Scientist: The target is thioredoxin, with this sequence: MSEDQQAYHVVCPHCQATNRVPAARLSAAPNCGKCSKPILTGTPHELNAQTVNKVIQKNDVLTIVDFWASWCQPCLMMAPEFKTAASQLPQVVFAKVQTDKYEQAAAPYNIRSLPTMVAFRNGKEVARQSGALPSNQIVQWVQSLKA

The starting design is a 64-residue minibinder: DDDRRFRRRILREIREFLRQERREDRFRIYNIRFFRRGRNYYVSFYARRGGSNDILALVLRLRR

Modelled complex:
Amino acid sequence: MSEDQQAYHVVCPHCQATNRVPAARLSAAPNCGKCSKPILTGTPHELNAQTVNKVIQKNDVLTIVDFWASWCQPCLMMAPEFKTAASQLPQVVFAKVQTDKYEQAAAPYNIRSLPTMVAFRNGKEVARQSGALPSNQIVQWVQSLKA
Amino acid sequence: DDDRRFRRRILREIREFLRQERREDRFRIYNIRFFRRGRNYYVSFYARRGGSNDILALVLRLRR
């Protein structure tokens, strides 16, 4: 099946409604059908204890989650790089989970190093990357996962 | 003696983690800092692969 002919389920970061987005429109800043806000904006959004599970489980679209902590200096160094990478890949969901704030919500993902980016597709972990990376390496890594 | 054994255990755990995560153990590891947050112990460090300008910076939760 060609990627251009399929549709993806994308959880709205604002109201958590699940949206069906055709592949050809993933980069076109589609709006949520329920709340009308844009759902693929090229910016990372913060997940919390109530949203992290649904986003990971229900998104069919490639979803990159940065697990980080406020006391983790490499995490703070990577934050602007992660934001830059997200802006270059608006067809990919970029999200963040603050593990020192949402310990129980992060526990199922077995995060042992910080920062760790975990890639999910169809509710399943497909890859992970430990340690801070510059934006160009984040982009290269994410692009290697688009198969 | 105890400091030396502790440091060797720390380095061994870092190298095992990097071998598993990066499938390579040719890292120069430096700026190692041990610290505690809550009930967990951590080590912060930089790692540079031989023949590369890429620096990996991370915090690793220690086992136990």

How does it sit?

Colleague: Every structure and outcome here is a computed prediction, untested by experiment. The binder's fourth strand lies along the target, with A57, V59 and R61 making backbone hydrogen bonds to target A132, L114 and R112. Binder F35, R37, Y42 and V59 gather around target W71. From the binder's helix, E13 forms a salt bridge with target R112, F17 rests on S113 and S130, and E21 and R22 hydrogen-bond to S130. This design is our first incumbent, the one each step builds on and is compared with.

Scientist: What does E21K/L58F do to the binder?

Colleague: It ranks worse. F58 reaches target S130 as well as G131, but K21 loses the glutamate's hydrogen bond to S130, and binder F17, R22 and L56 each lose a contact nearby. The ring may crowd this patch, though the lysine could equally be responsible.

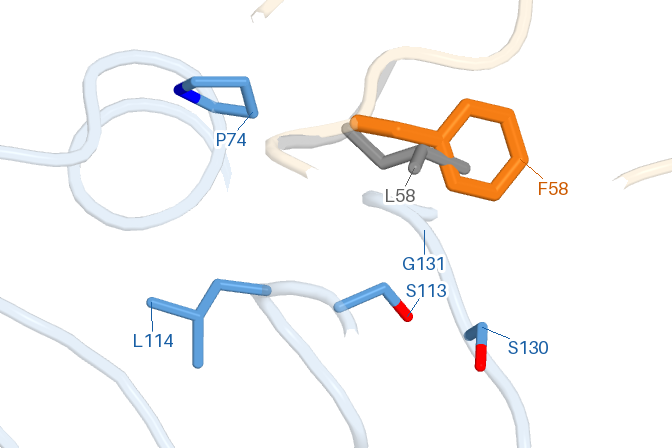
L58F near target S130 and G131, with the old side chain gray, the new one orange and target residues blue. These views use one predicted model apiece and draw its polar contacts as dashes; the text goes by what most predictions agree on, which may be fewer bonds.

Scientist: How about D2I/Y42R?

Colleague: That ranks far worse, and no reliable pose emerges. Binder D2 has no steady target contact, whereas Y42 lies against target W71. Losing that aromatic pairing is the likelier cause, but I can't separate the two substitutions.

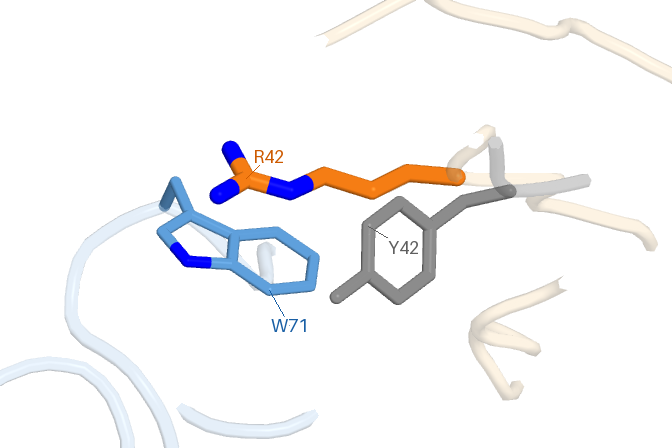
Y42R beside target W71.

Scientist: And R37F/R63K?

Colleague: It is predicted to bind worse. F37 still touches target W71, and K63, like the arginine, puts a positive charge against target R112. The contacts don't explain the drop.

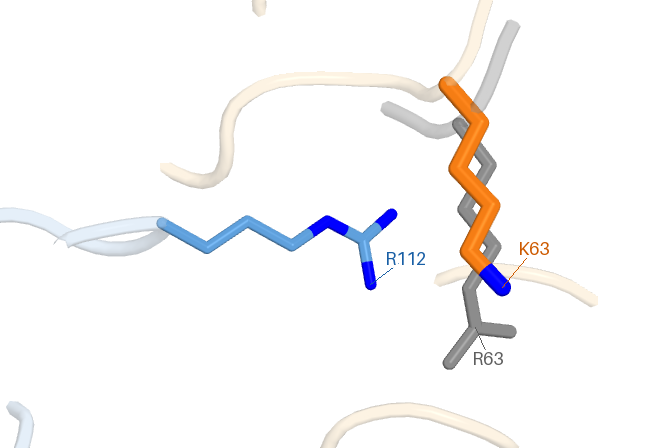
R63K beside target R112.

Scientist: What happens with Y42F/V59W/R61S?

Colleague: The design ranks far worse, with no dependable pose. In the incumbent, V59 fits against target W71 and P74, where tryptophan may be too bulky. Serine also lacks the reach that lets R61 hydrogen-bond to the target's I111 backbone. Any of the three substitutions could contribute.

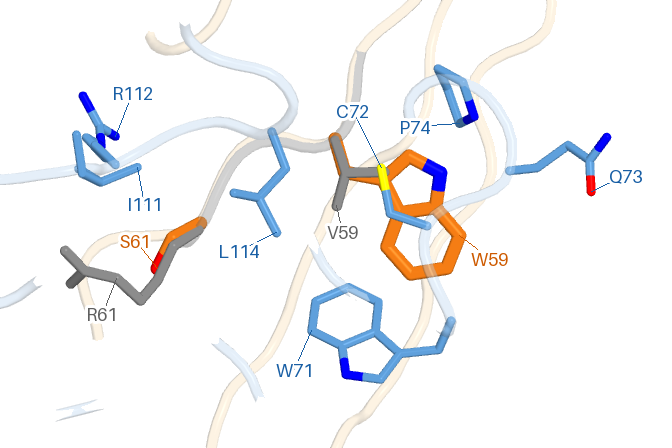
V59W and R61S near target W71, P74, I111 and R112.

Scientist: What of S44Q/L58M?

Colleague: This step ranks better and becomes the incumbent. Q44 on the third strand reaches target P74, which serine does not. M58 covers target S130 as well as G131, and binder F17 gains contact with R112. Longer, flexible side chains seem to fill gaps here, though the credit belongs to the pair.

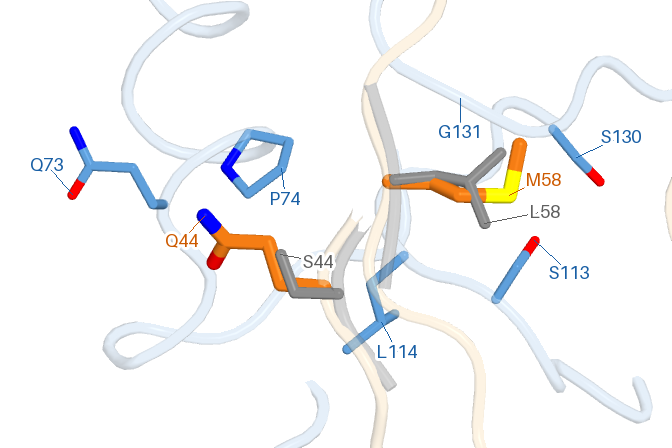
L58M and S44Q near target P74, S130 and G131.

Scientist: From there, F17M/M58L/R61A?

Colleague: Predicted binding is far worse. M17 only grazes target S130, where phenylalanine spans R112, S113 and S130. L58 retreats to G131 alone. A61 keeps its backbone bonds to target R112 but loses the bond to I111, so the interface thins in three places.

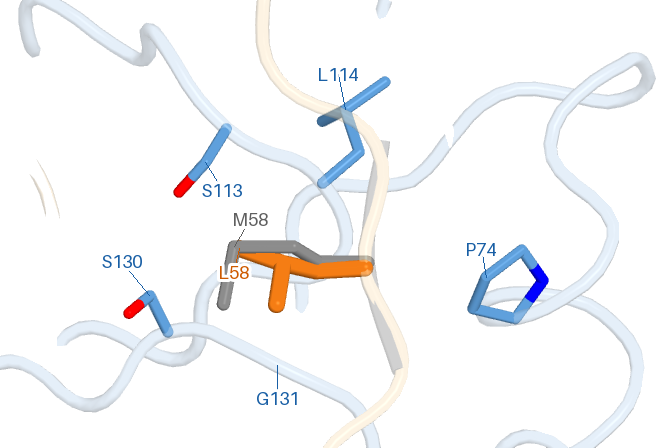
M58L near target S130 and G131.

Scientist: How does F17L/R63Y fare?

Colleague: It ranks far worse. Binder L17 hardly reaches target S113, while Y63 stays against R112 and removes the clash of like charges. That relief ought to help, so I suspect the missing ring at 17.

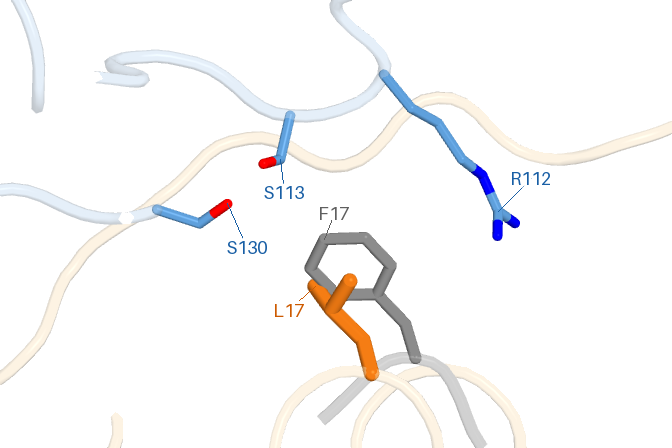
F17L beside target R112, S113 and S130.

Scientist: And R22I/M58V/L62A?

Colleague: These make the ranking far worse. I22 cannot form arginine's hydrogen bonds to target Q129 and the S130 backbone, and V58 no longer reaches S130. A62 loses a faint touch on target R112, and binder F17 also slips off that residue. The shorter side chains probably leave too much surface uncovered.

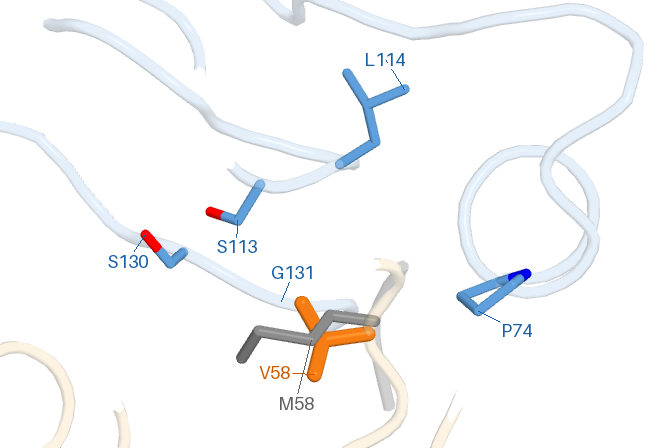
M58V near target S130 and G131.

Scientist: What about F17Y/I32L?

Colleague: It ranks about the same, so the incumbent stays. Y17 keeps a ring against target R112 and S113 and hydrogen-bonds to S113 and S130, while binder V59 loses contact with W71. Position 32 has no steady target contact either way. This fits a preference for an aromatic side chain at 17.

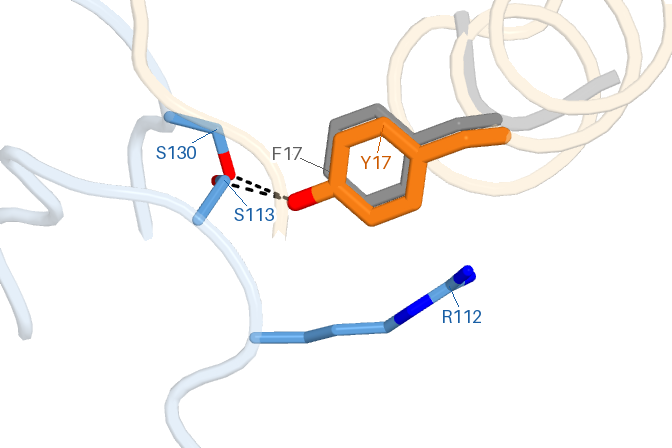
F17Y beside target R112, S113 and S130.

Scientist: Does I55R/A57L/R63F change anything?

Colleague: The ranking holds roughly level, and we keep the incumbent. L57 adds target M77 to its P74 contact and preserves the backbone bond to A132. F63 lies against target R112 without charge repulsion, and R55 loses a marginal touch on A132. Any gains are either small or offset.

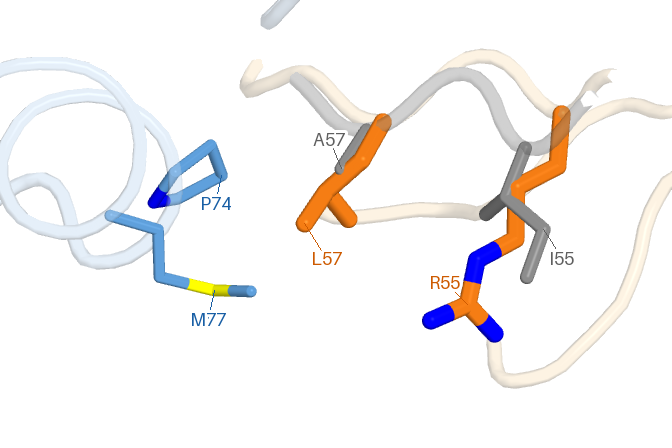
A57L and I55R, with target P74 and M77.

Scientist: Where does R61F/L62N leave us?

Colleague: It is predicted to bind far worse. Neither new residue holds a steady contact, so position 61's bonds to target I111 and R112 vanish. The pose shifts, breaking binder E13's salt bridge, D54's hydrogen bond to target Q137 and L56's contact with G131. I infer that this end of the strand helps position the whole binder.

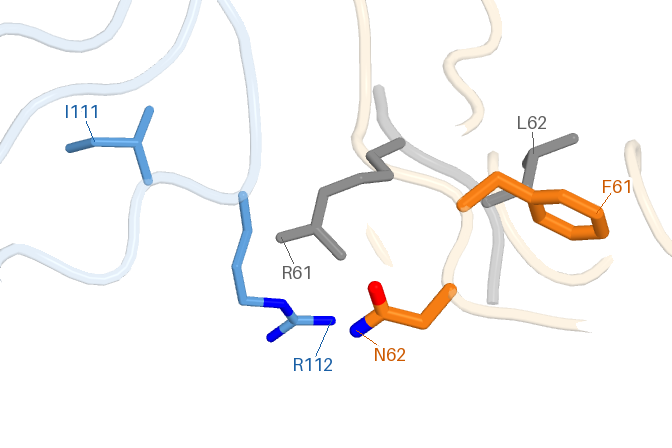
R61F and L62N near target I111 and R112.

Scientist: And F17I/E21F/L60N?

Colleague: That ranks far worse too. N60 trades leucine's contact with target R112 for a hydrogen bond to S113. Meanwhile I17 loses steady contact, F21 merely brushes S130, and binder R22 loses both its hydrogen bonds. One new bond apparently cannot replace so much of the helix's grip.

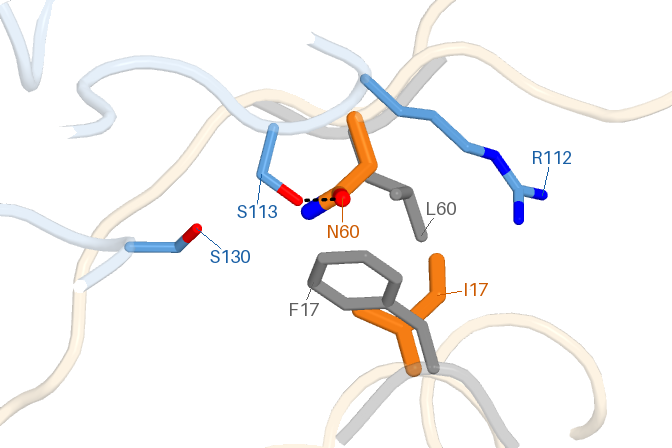
L60N and F17I near target R112, S113 and S130.

Scientist: What comes of R22F/R28I/V59T?

Colleague: Predicted binding is essentially unchanged, and the incumbent stands. F22 exchanges hydrogen bonds for packing against target S130, and position 28 stays off the interface. T59, similar in shape to valine, keeps target W71 and the backbone bond to L114 but loses C72 and P74. Both interface swaps look tolerable in this combination.

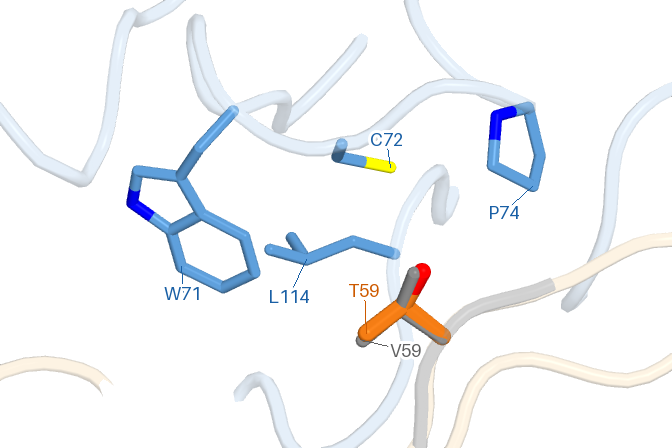
V59T among target W71, C72, P74 and L114.

Scientist: How about F17E/Y42F?

Colleague: It ranks worse. E17 forms a salt bridge with target R112 but gives up the ring's broad packing. F42 still lies on target W71, and binder E21 gains contacts with S130. Charge pairing seems a poor substitute for the ring, although Y42's lost hydroxyl may also matter.

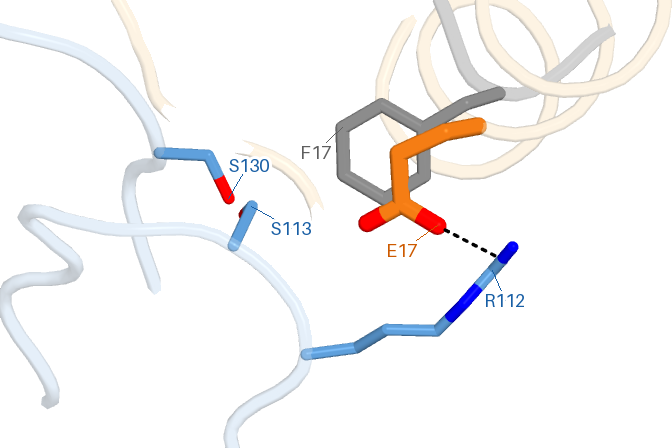
F17E beside target R112, S113 and S130.

Scientist: And R22F/R37E/A57P?

Colleague: This is predicted to bind better and becomes the incumbent. F22 rests on target S130, and E37 keeps the contact with W71. P57 adds packing on target A132 while retaining P74 and the backbone bond, which proline can accept through its carbonyl. Binder E21 gains packing on S130, whereas F17 leaves R112 and S130, and M58 leaves S130. Proline may stiffen the strand in a useful shape, but no step isolates its effect.

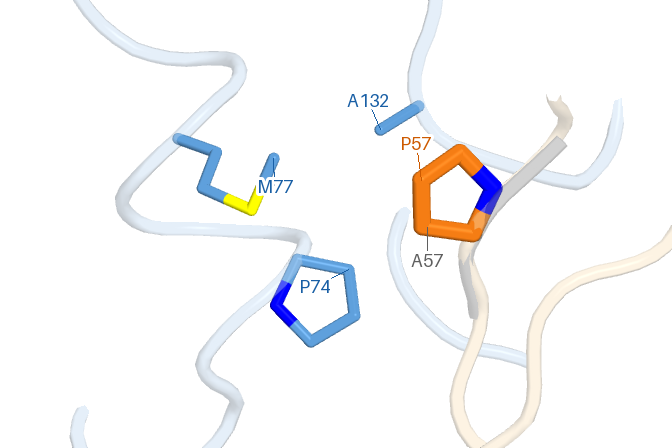
A57P near target P74, M77 and A132.

Scientist: Building on that, D1G/Q44M/L56I?

Colleague: There is no real change in rank, so it isn't kept. M44 touches target Q73 as well as P74, I56 adds L133 to G131, and position 1 makes no steady contact. Extra contacts alone need not improve a design.

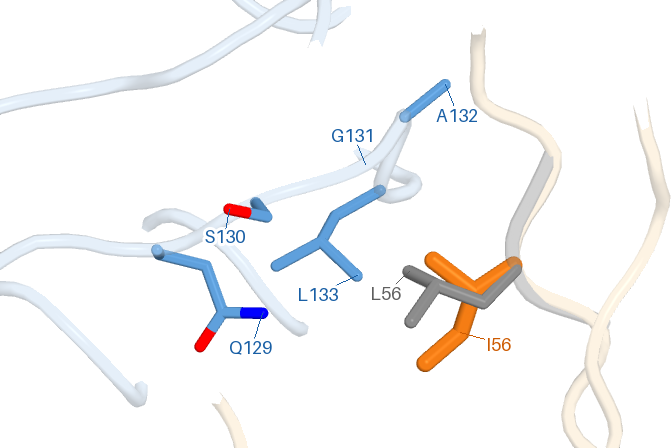
L56I near target G131 and L133.

Scientist: What does E37L/L60F/L62F do?

Colleague: It ranks worse. L37 still meets target W71, but F60 only skims R112 and S113, and F62 makes no steady contact. Although binder F17 regains R112, E13 loses its salt bridge, and R61 loses its bond to I111 and one to R112. The rings flanking R61 may disturb its placement.

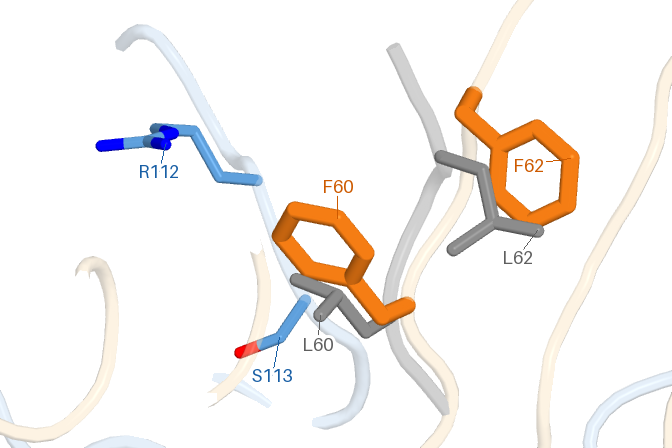
L60F and L62F near target R112 and S113.

Scientist: And L56I/R63P?

Colleague: It ranks level with the incumbent, which stays. I56 keeps target G131, and P63 withdraws from R112, removing both repulsion and packing. Binder F17 gains contact with R112, while E13's salt bridge and E21's packing on S130 disappear. These changes may roughly cancel.

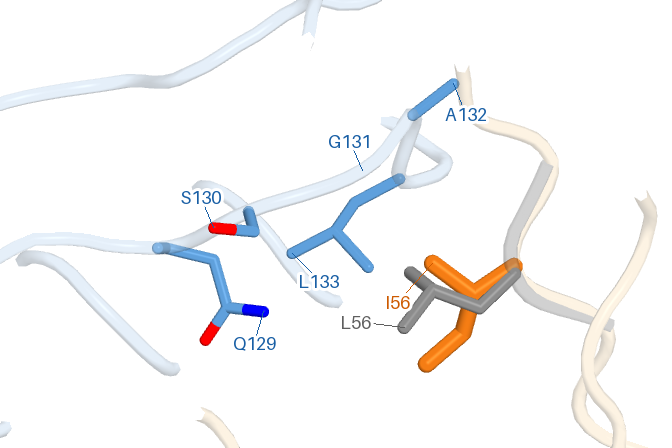
L56I near target G131 and A132.

Scientist: Which design is best overall?

Colleague: The one carrying R22F/R37E/S44Q/A57P/L58M. It ranks better than the start and has a confidently predicted interface. Its sequence is: DDDRRFRRRILREIREFLRQEFREDRFRIYNIRFFREGRNYYVQFYARRGGSNDILPMVLRLRR

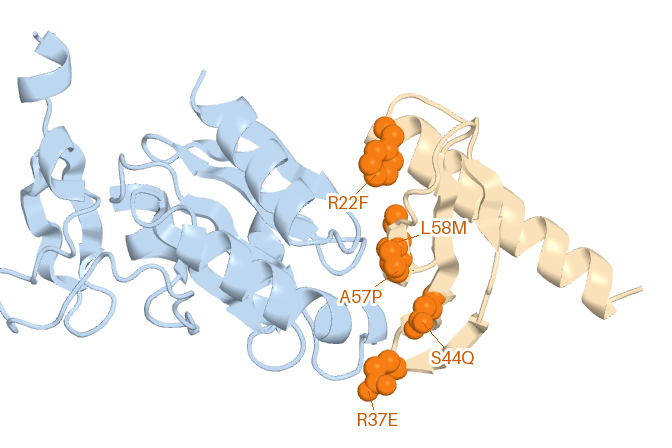
The final complex, with the target pale blue, the binder pale orange and side chains that differ from the start as orange spheres.

Scientist: So what does this target want from a binder?

Colleague: The predictions favor a strand whose positions 57, 59 and 61 make backbone bonds to target A132, L114 and R112. They favor a compact, branched side chain at 59, leucine at 60 and arginine at 61, reaching the target's I111 backbone. On the helix, they favor phenylalanine or tyrosine at 17 against target S113, with glutamate at 21 bonding to S130. Binder F35 and Y42 supply rings beside target W71, and a longer side chain at 44, glutamine or methionine, reaches P74. M58, P57, F22 and E37 are favored as parts of combinations, while 56 accepts leucine or isoleucine.

The modelled results argue against losing the ring at 17 or 42, replacing R61, or putting bulky aromatics at 58, 59 or 60. Since substitutions always come in groups, those cautions are inferences, best supported where the pattern repeats, at 17 and 61.